# Side-chain changes in a minibinder against the acetolactate synthase small subunit

Target, the acetolactate synthase small subunit from Bacillota (possibly just one domain): MEQRHVLSVLVKNSSGVLSRVSGLFSRRGYNIDSLTVGRTEDEKISRMTIAIVGDNDTLEQVKKQLDKLEDVIKVIDLKNGNSVYRELVLIKVKADAEKRAAINEIVTIFRSKIIDVSVDTLTIELTGDESKISALIKLMEEYGVQELVRTGVTALERGDKTIRSH

Starting binder, 69 residues: GLLITISRRLRLRNKDGNLIDIEIIPLIRLDDNGTLTTVIIIRIYDEDGNLIREFTFTEIETYRRRRRQ

Structure prediction before any mutation:
């Protein structure tokens, strides 16, 4: 059964690490939904969050291949029931004066923000999980989405455990 | 837990020129352990009242009690 899996990968902040990780995925044809990376509290170490669509066998293959890379320190599976998932999206929507009030009401219900207003557009900022972002995008499609950018998911395990404690 | 809902209905002409109704239904429950669950149901109807789209999202927030010293 194909599912979305979220892996968290601790890597050395060395030259070419992103290239090696992404090359692994492209050579093997894994279906990547997103990949994000940023420095951790240790500036020599970065953390990647990789969302993959596949079955459990695919997930295990990916974990094994990542573990083989010299620069990879740790790989964990951040399971939905035990993790927080967040992604930031910016959505530019068609919004003439007659539609702004309705759009603003939706933005408020979603607890999102209008971050730019122009004559014919509104730009909406939303941070949330996949279902919340998907719902806002689908609803804004009724107005017309001119452009959209999204960061890709980032994630942490709930509770007091850390990636290093695995 | 407490269940609260206040629905909202928005009538507008969409980007394709069609008159639609957007219904937004929040279902909010606060559990005894401090977990707040919000389910938002979104339904879009055509001008004849037929349901043409439905989608949902859920937010879960956990509020911790302060520990006594």
């Amino acid at each position: 059964m194909e599912q979305r899996h979220v892996l968290s990968v601790l890597v050395k902040n060395s030259s070419g690490v992103l290239s090696r990780v992404s090359g692994l995925f492209s050579r093997r044809g894994y279906n990547i939904d997103s990949l994000t990376v940023g420095r951790t509290e240790d500036e020599k170490i970065s953390r990647m969050t990789i969302a993959i669509v596949g079955d459990n066998d695919t997930l295990e293959q990916v974990k094994k291949q990542l573990d083989k890379l010299e620069d990879v320190i740790k790989v964990i599976d951040l399971k939905n029931g035990n993790s927080v998932y967040r992604e930031l999206v910016l959505i530019k929507v068609k919004a003439d004066a007659e539609k702004r009030a309705a759009i603003n009401e939706i933005v408020t219900i979603f607890r999102s923000k209008i971050i730019d207003v122009s004559v014919d557009t509104l730009t909406i900022e939303l941070t949330g999980d996949e279902s919340k972002i998907s719902a806002l995008i689908k609803l804004m499609e009724e107005y017309g989405v001119q452009e959209l950018v999204r960061t890709g998911v980032t994630a942490l395990e709930r509770g007091d455990k850390t990636i290093r404690s695995h | 837990g407490l269940l609260i809902t206040i629905s909202r209905r928005l009538r507008l002409r969409n980007k394709d020129g069609n008159l639609i109704d957007i219904e937004i239904i929040p279902l909010i429950r606060l559990d005894d352990n401090g977990t707040l669950t919000t389910v938002i149901i979104i339904r879009i109807y055509d001008e004849d009242g037929n349901l043409i789209r439905e989608f949902t999202f859920t937010e879960i927030e956990t509020y911790r009690r302060r520990r006594r010293q």

The site lay mostly on target helices, where hydrophobic Ile106, Ile109, Phe110, Ala135, Leu139 and Tyr143 sat among charged residues such as Glu105, Arg111, Lys132, Glu141 and Glu142. The binder met it with four strands and a loop. All structures and binding effects here were computed, not measured. Each design was compared with its parent, the best design up to that point.

## Glu59Asp

Binder Glu59, on strand 4, formed salt bridges with target Arg111 and Lys132. Shortening it to aspartate likely made the binder looser than the parent. Asp59 kept both bridges, so the contacts did not explain the drop.

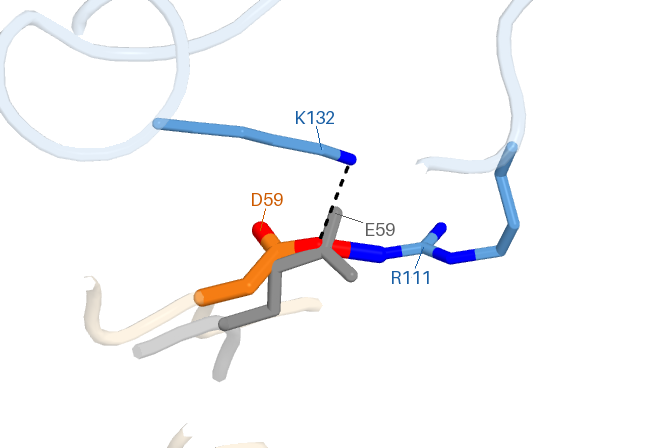
Glu59Asp beside target Arg111 and Lys132, with the old side chain gray, the new one orange and target residues blue. These views use one predicted model apiece and draw its polar contacts as dashes; the text goes by what most predictions agree on, which may be fewer bonds.

## Leu12Phe, Ile20His and Phe55Asp

Binder Leu12 rested on target Tyr143, Ile20 on Glu142, and Phe55 on Ala135, Lys138 and Leu139. This variant was dropped, with weaker predicted binding. It could not be placed reliably on the target. Putting a carboxylate against a largely nonpolar patch may have been costly, but Phe55Asp was not tested alone.

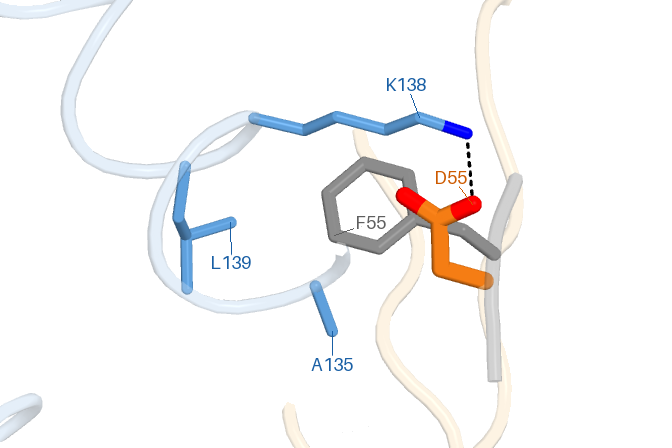
Phe55Asp with target Ala135, Lys138 and Leu139.

## Thr56Ser

Binder Thr56, on strand 4, only grazed target Ser131. For this binder, Thr56Ser was predicted to help binding, and it was carried forward. Ser56 brushed both Ser131 and Ala135. Losing a methyl group may have let the strand settle better, though such light contacts are thin evidence.

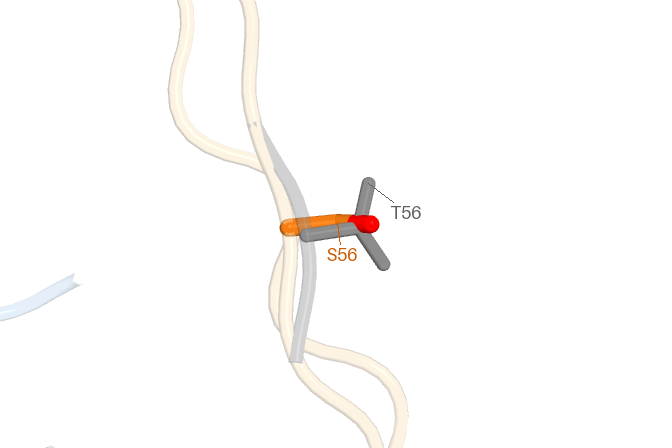
Thr56Ser, with no target residue near enough to draw.

## Leu27Asp

Binder Leu27, on strand 2, had no lasting contact with the target. With Leu27Asp built in, the target was expected to find an essentially unchanged partner, so the parent stayed. Asp27 also made no stable contact, probably why the charge was tolerated.

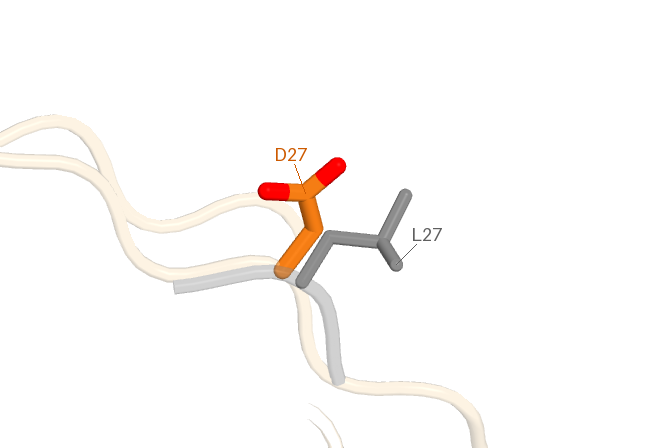
Leu27Asp, with no target residue within drawing range.

## Thr62Ile

Binder Thr62, on strand 4, did not engage the target consistently. Thr62Ile likely made the binder neither tighter nor looser, and was not kept. Ile62 just skimmed target Arg158, apparently too lightly to matter.

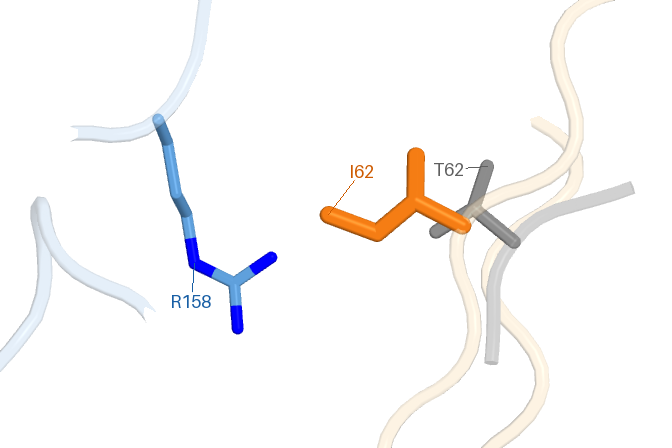
Thr62Ile near target Arg158.

## Ile44Leu

Binder Ile44, on strand 3, lay against target Glu142. The Ile44Leu variant was set aside as a weaker predicted binder. Leu44 reached Leu139 as well, and binder Leu10 and Leu12 gained contacts. However, binder Ile20 lost Glu142, and Lys15 lost Glu141 and Gly144. The different branching may have nudged the binder away from that end of the helix.

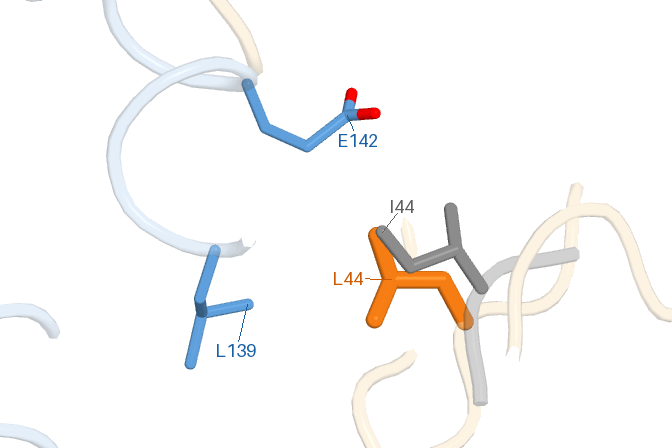
Ile44Leu with target Leu139 and Glu142.

## Arg8His, Glu59Asp and Arg66Leu

Binder Arg8, on strand 1, formed a salt bridge with target Glu105, and Glu59 bridged Arg111 and Lys132. Arg66, in a loop, had no regular partner. Together these changes hindered modelled binding severely and were discarded. His8 lay against Ile109 instead of Glu105, Asp59 held only Arg111, and Leu66 stayed clear. Losing ion pairs on separate strands could explain the drop, though no single change could be blamed.

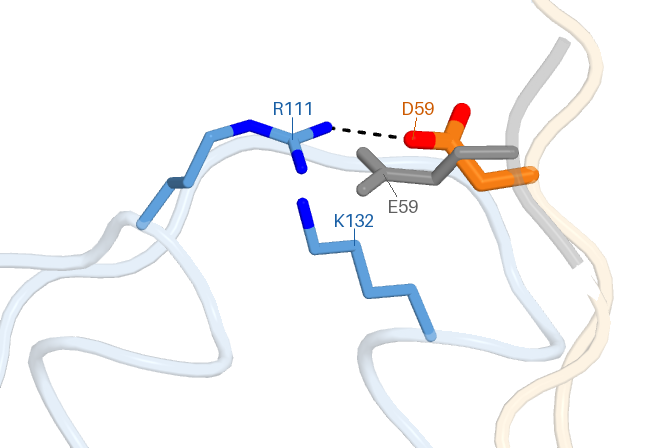
Glu59Asp with target Arg111 and Lys132.

## Ile22Thr, Ile24Val and Phe55Tyr

Binder Ile22 touched target Leu139, Ile24 touched Ile109, and Phe55 covered Ala135, Lys138 and Leu139. With these changes, the target was expected to find a looser partner, and the parent stayed.

The replacements kept those contacts and added hydrogen bonds, Thr22 to Tyr143 and Tyr55 to the Leu139 backbone. Meanwhile, binder Asn14 lost its hydrogen bond to Glu142, and Arg53 lost its bond to the Lys138 backbone. The new bonds may only have offset those losses, while the smaller side chains buried less nonpolar surface.

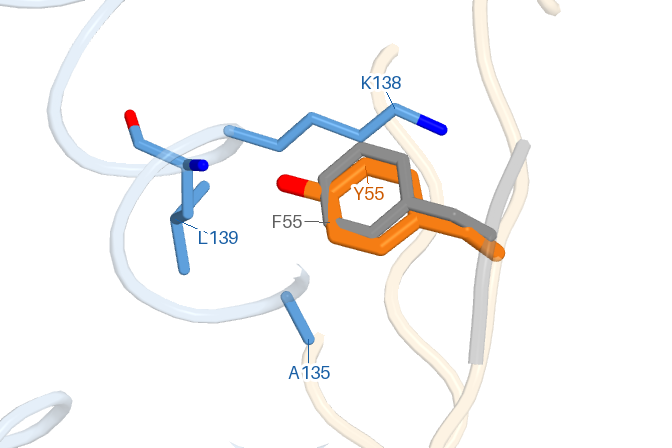
Phe55Tyr with target Ala135, Lys138 and Leu139.

## Lys15Leu, Ile42Lys and Ile44Glu

Binder Lys15, in a loop, touched target Glu141 and Gly144 and made a backbone-to-backbone hydrogen bond with Glu142. Ile42 met Phe110 and Leu139, and Ile44 met Glu142. The combination likely made the binder far looser than the parent and was rejected. No dependable binding arrangement emerged. Plausibly, Lys42 forced a charge onto hydrophobic surface and Glu44 repelled Glu142.

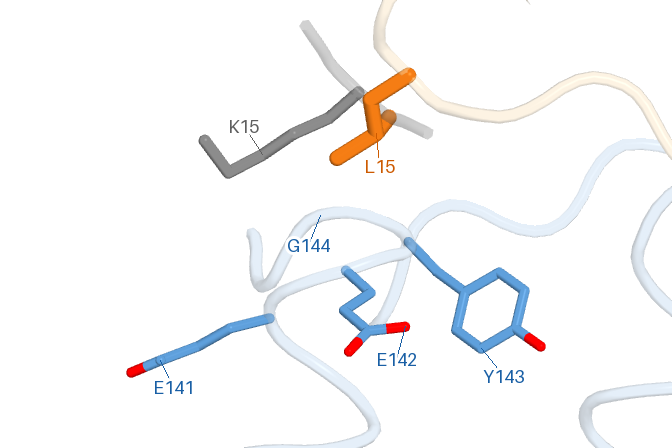
Lys15Leu with target Glu141, Glu142, Tyr143 and Gly144.

## Arg8His, Leu12Ile, Pro26Gln and Ile40Val

Binder Arg8 paired with target Glu105, Leu12 touched Tyr143, and Ile40 touched Ile109. Pro26, on strand 2, made no sustained contact. This variant was a keeper, with better predicted binding, and all four changes entered the parent.

His8 hydrogen-bonded to Glu105 and joined Gln26 against Ile109, while Val40 withdrew. Ile12 kept Tyr143, which binder Ile22 now reached too, although Ile42 lost Phe110. Replacing proline also restores a backbone NH, which may have steadied the strand. No change could be credited alone, but the Arg8 salt bridge appeared dispensable here.

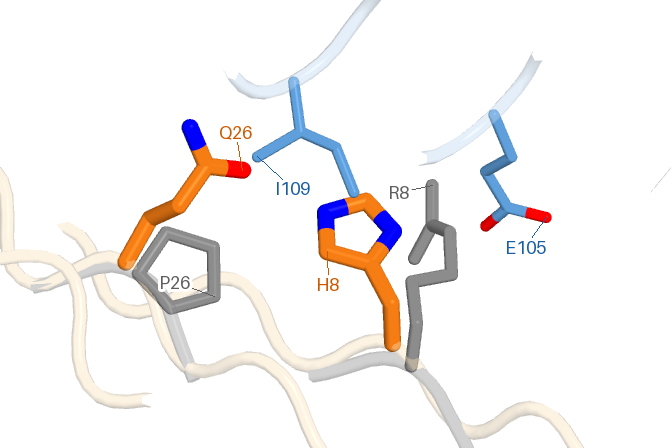
Arg8His and Pro26Gln with target Glu105 and Ile109.

## Glu59Asp on the updated parent

Binder Glu59 still bridged target Arg111 and Lys132. For this binder, Glu59Asp was computed to be roughly binding-neutral, and glutamate stayed. Both bridges again survived. The earlier penalty evidently depended on the background, for reasons the contacts did not reveal.

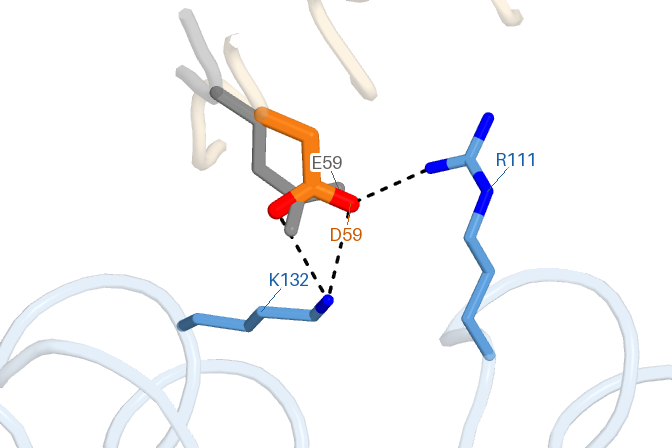
Glu59Asp alongside target Arg111 and Lys132.

## Arg53Lys

Binder Arg53, on strand 4, formed salt bridges with target Glu141 and Glu142 and hydrogen-bonded to the Lys138 backbone. With Arg53Lys, the target was expected to find much the same partner, so arginine remained. Lys53 kept only the Glu142 bridge, suggesting that a positive charge there was enough.

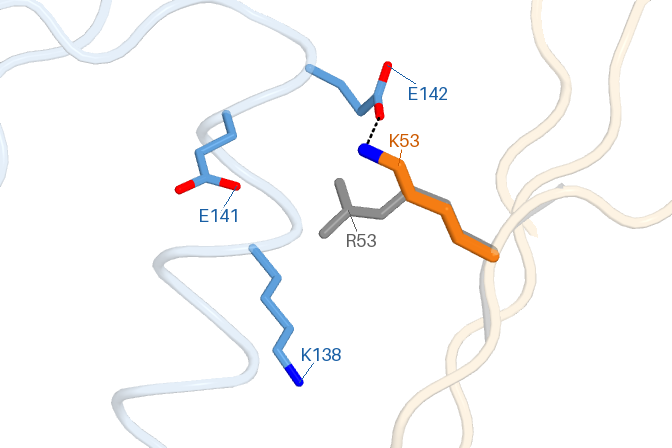
Arg53Lys with target Lys138, Glu141 and Glu142.

## Arg13Met, Arg53Asp, Phe57Leu and Glu59Lys

Binder Arg13 hydrogen-bonded through its backbone to target Lys99, and Phe57 nestled among Phe110, Ser131, Lys132 and Ala135. Arg53 and Glu59 held their usual salt bridges. These changes likely made the binder much looser and were not kept. Its position on the target became uncertain. Both charge reversals would set like charges face to face, and leucine would fill less of the Phe57 site, so several causes were plausible.

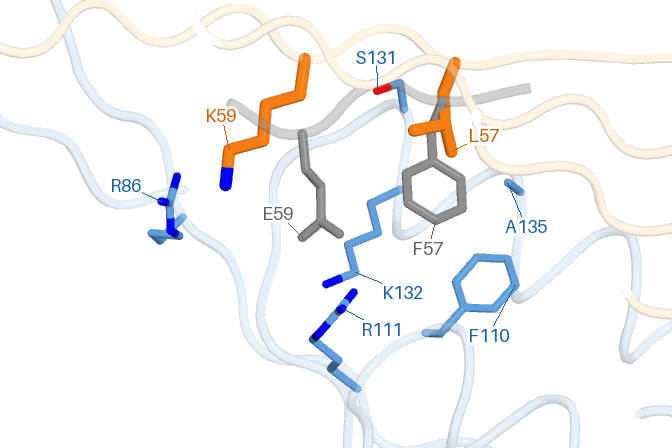
Phe57Leu and Glu59Lys with target Arg86, Phe110, Arg111, Ser131, Lys132 and Ala135.

## Asn14Phe, Lys15Glu, Phe57Gly and Glu59Leu

Binder Asn14 and the Lys15 backbone hydrogen-bonded to target Glu142, with Lys15 also touching Tyr143 and Gly144. Phe57 sat by Phe110, and Glu59 paired with Arg111 and Lys132. This variant was dropped, with far worse predicted binding. No trustworthy complex was obtained. Removing the Phe57 ring and the polar groups at 14 and 59, while adding an acid near Glu142, probably undermined both ends of the interface.

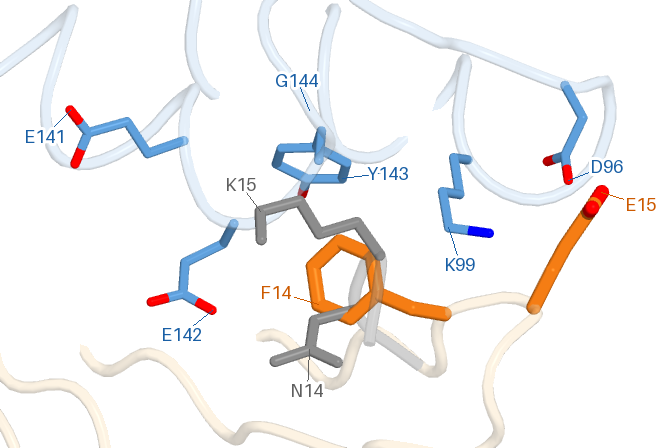
Lys15Glu and Asn14Phe laid onto the earlier design's pose, with target Asp96, Lys99, Glu141, Glu142, Tyr143 and Gly144.

## Glu59Asn

Here only binder Glu59, the partner of target Arg111 and Lys132, was changed. Glu59Asn hindered predicted binding, and the parent stayed. Asn59 touched Arg111 and hydrogen-bonded to Lys132, but a neutral amide cannot form salt bridges. Contacts also shifted elsewhere. Since similarly sized aspartate was tolerated in this parent, lost charge was the likelier cause.

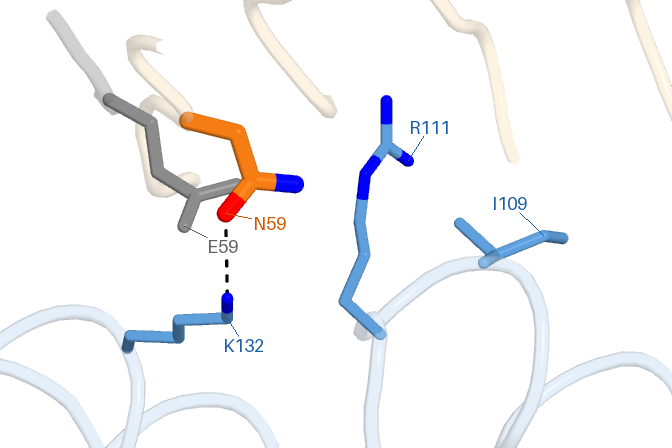
Glu59Asn with target Ile109, Arg111 and Lys132.

## Ile4Glu, Leu10Trp and Lys15Val

On strand 1, binder Ile4 had no persistent contact, while Leu10 lay on target Ala102 and Ile106. Lys15 met Glu142, Tyr143 and Gly144. With these changes, the target was expected to find a tighter partner, and all three were carried forward.

Trp10 spread across Ala102, Glu105, Ile106 and Ile109 and hydrogen-bonded to Glu105. Val15 preserved the loop's contacts, including the backbone bond, and Glu4 stayed clear. The indole, which offers a broad nonpolar face and a hydrogen-bond donor, was the most plausible contributor, but it was not tested alone.

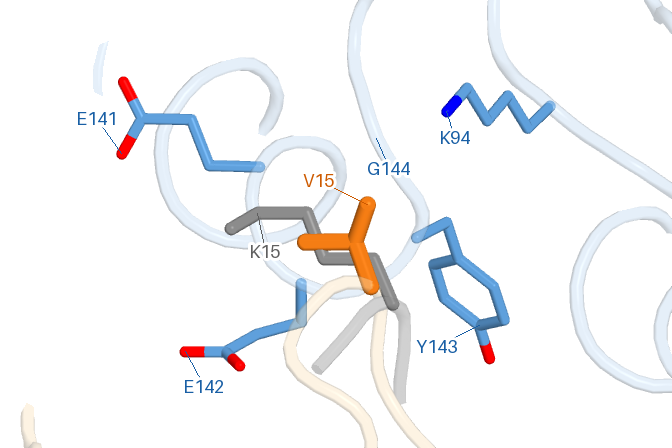
Lys15Val with target Lys94, Glu141, Glu142, Tyr143 and Gly144.

## The final design and what the target wants

The best design overall carried Ile4Glu, Arg8His, Leu10Trp, Leu12Ile, Lys15Val, Pro26Gln, Ile40Val and Thr56Ser. It was predicted to bind far better than the start, with a confidently modelled interface.

Final sequence: GLLETISHRWRIRNVDGNLIDIEIIQLIRLDDNGTLTTVVIIRIYDEDGNLIREFSFTEIETYRRRRRQ

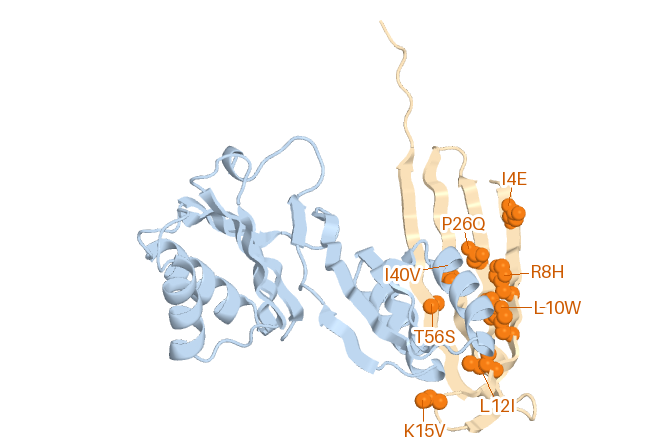
The final complex, with the target pale blue, the binder pale orange and side chains that differ from the start as orange spheres.

The predictions favored a hydrophobic center: binder Phe55 and Phe57 over target Leu139, Ala135 and Phe110, with isoleucines at 12, 22, 24 and 42 covering Tyr143, Leu139 and Ile109. As parts of combined changes, Trp10, His8 and Gln26 suited the helix bearing Glu105 and Ile109. Serine was preferred to threonine at 56, and isoleucine to leucine at 44.

Around that center, they favored complementary charges: an acid at binder 59, most reliably glutamate, facing target Arg111 and Lys132, and arginine or lysine at 53 facing Glu142. Binder Glu61 also paired with Arg111. Asn14 and the backbone at 15 held Glu142, with no need for lysine at 15.

The predictions argued against neutralizing position 59 and, on evidence from combined changes, against reversing the flanking charges, shrinking Phe57, or putting charged or polar groups into the hydrophobic center.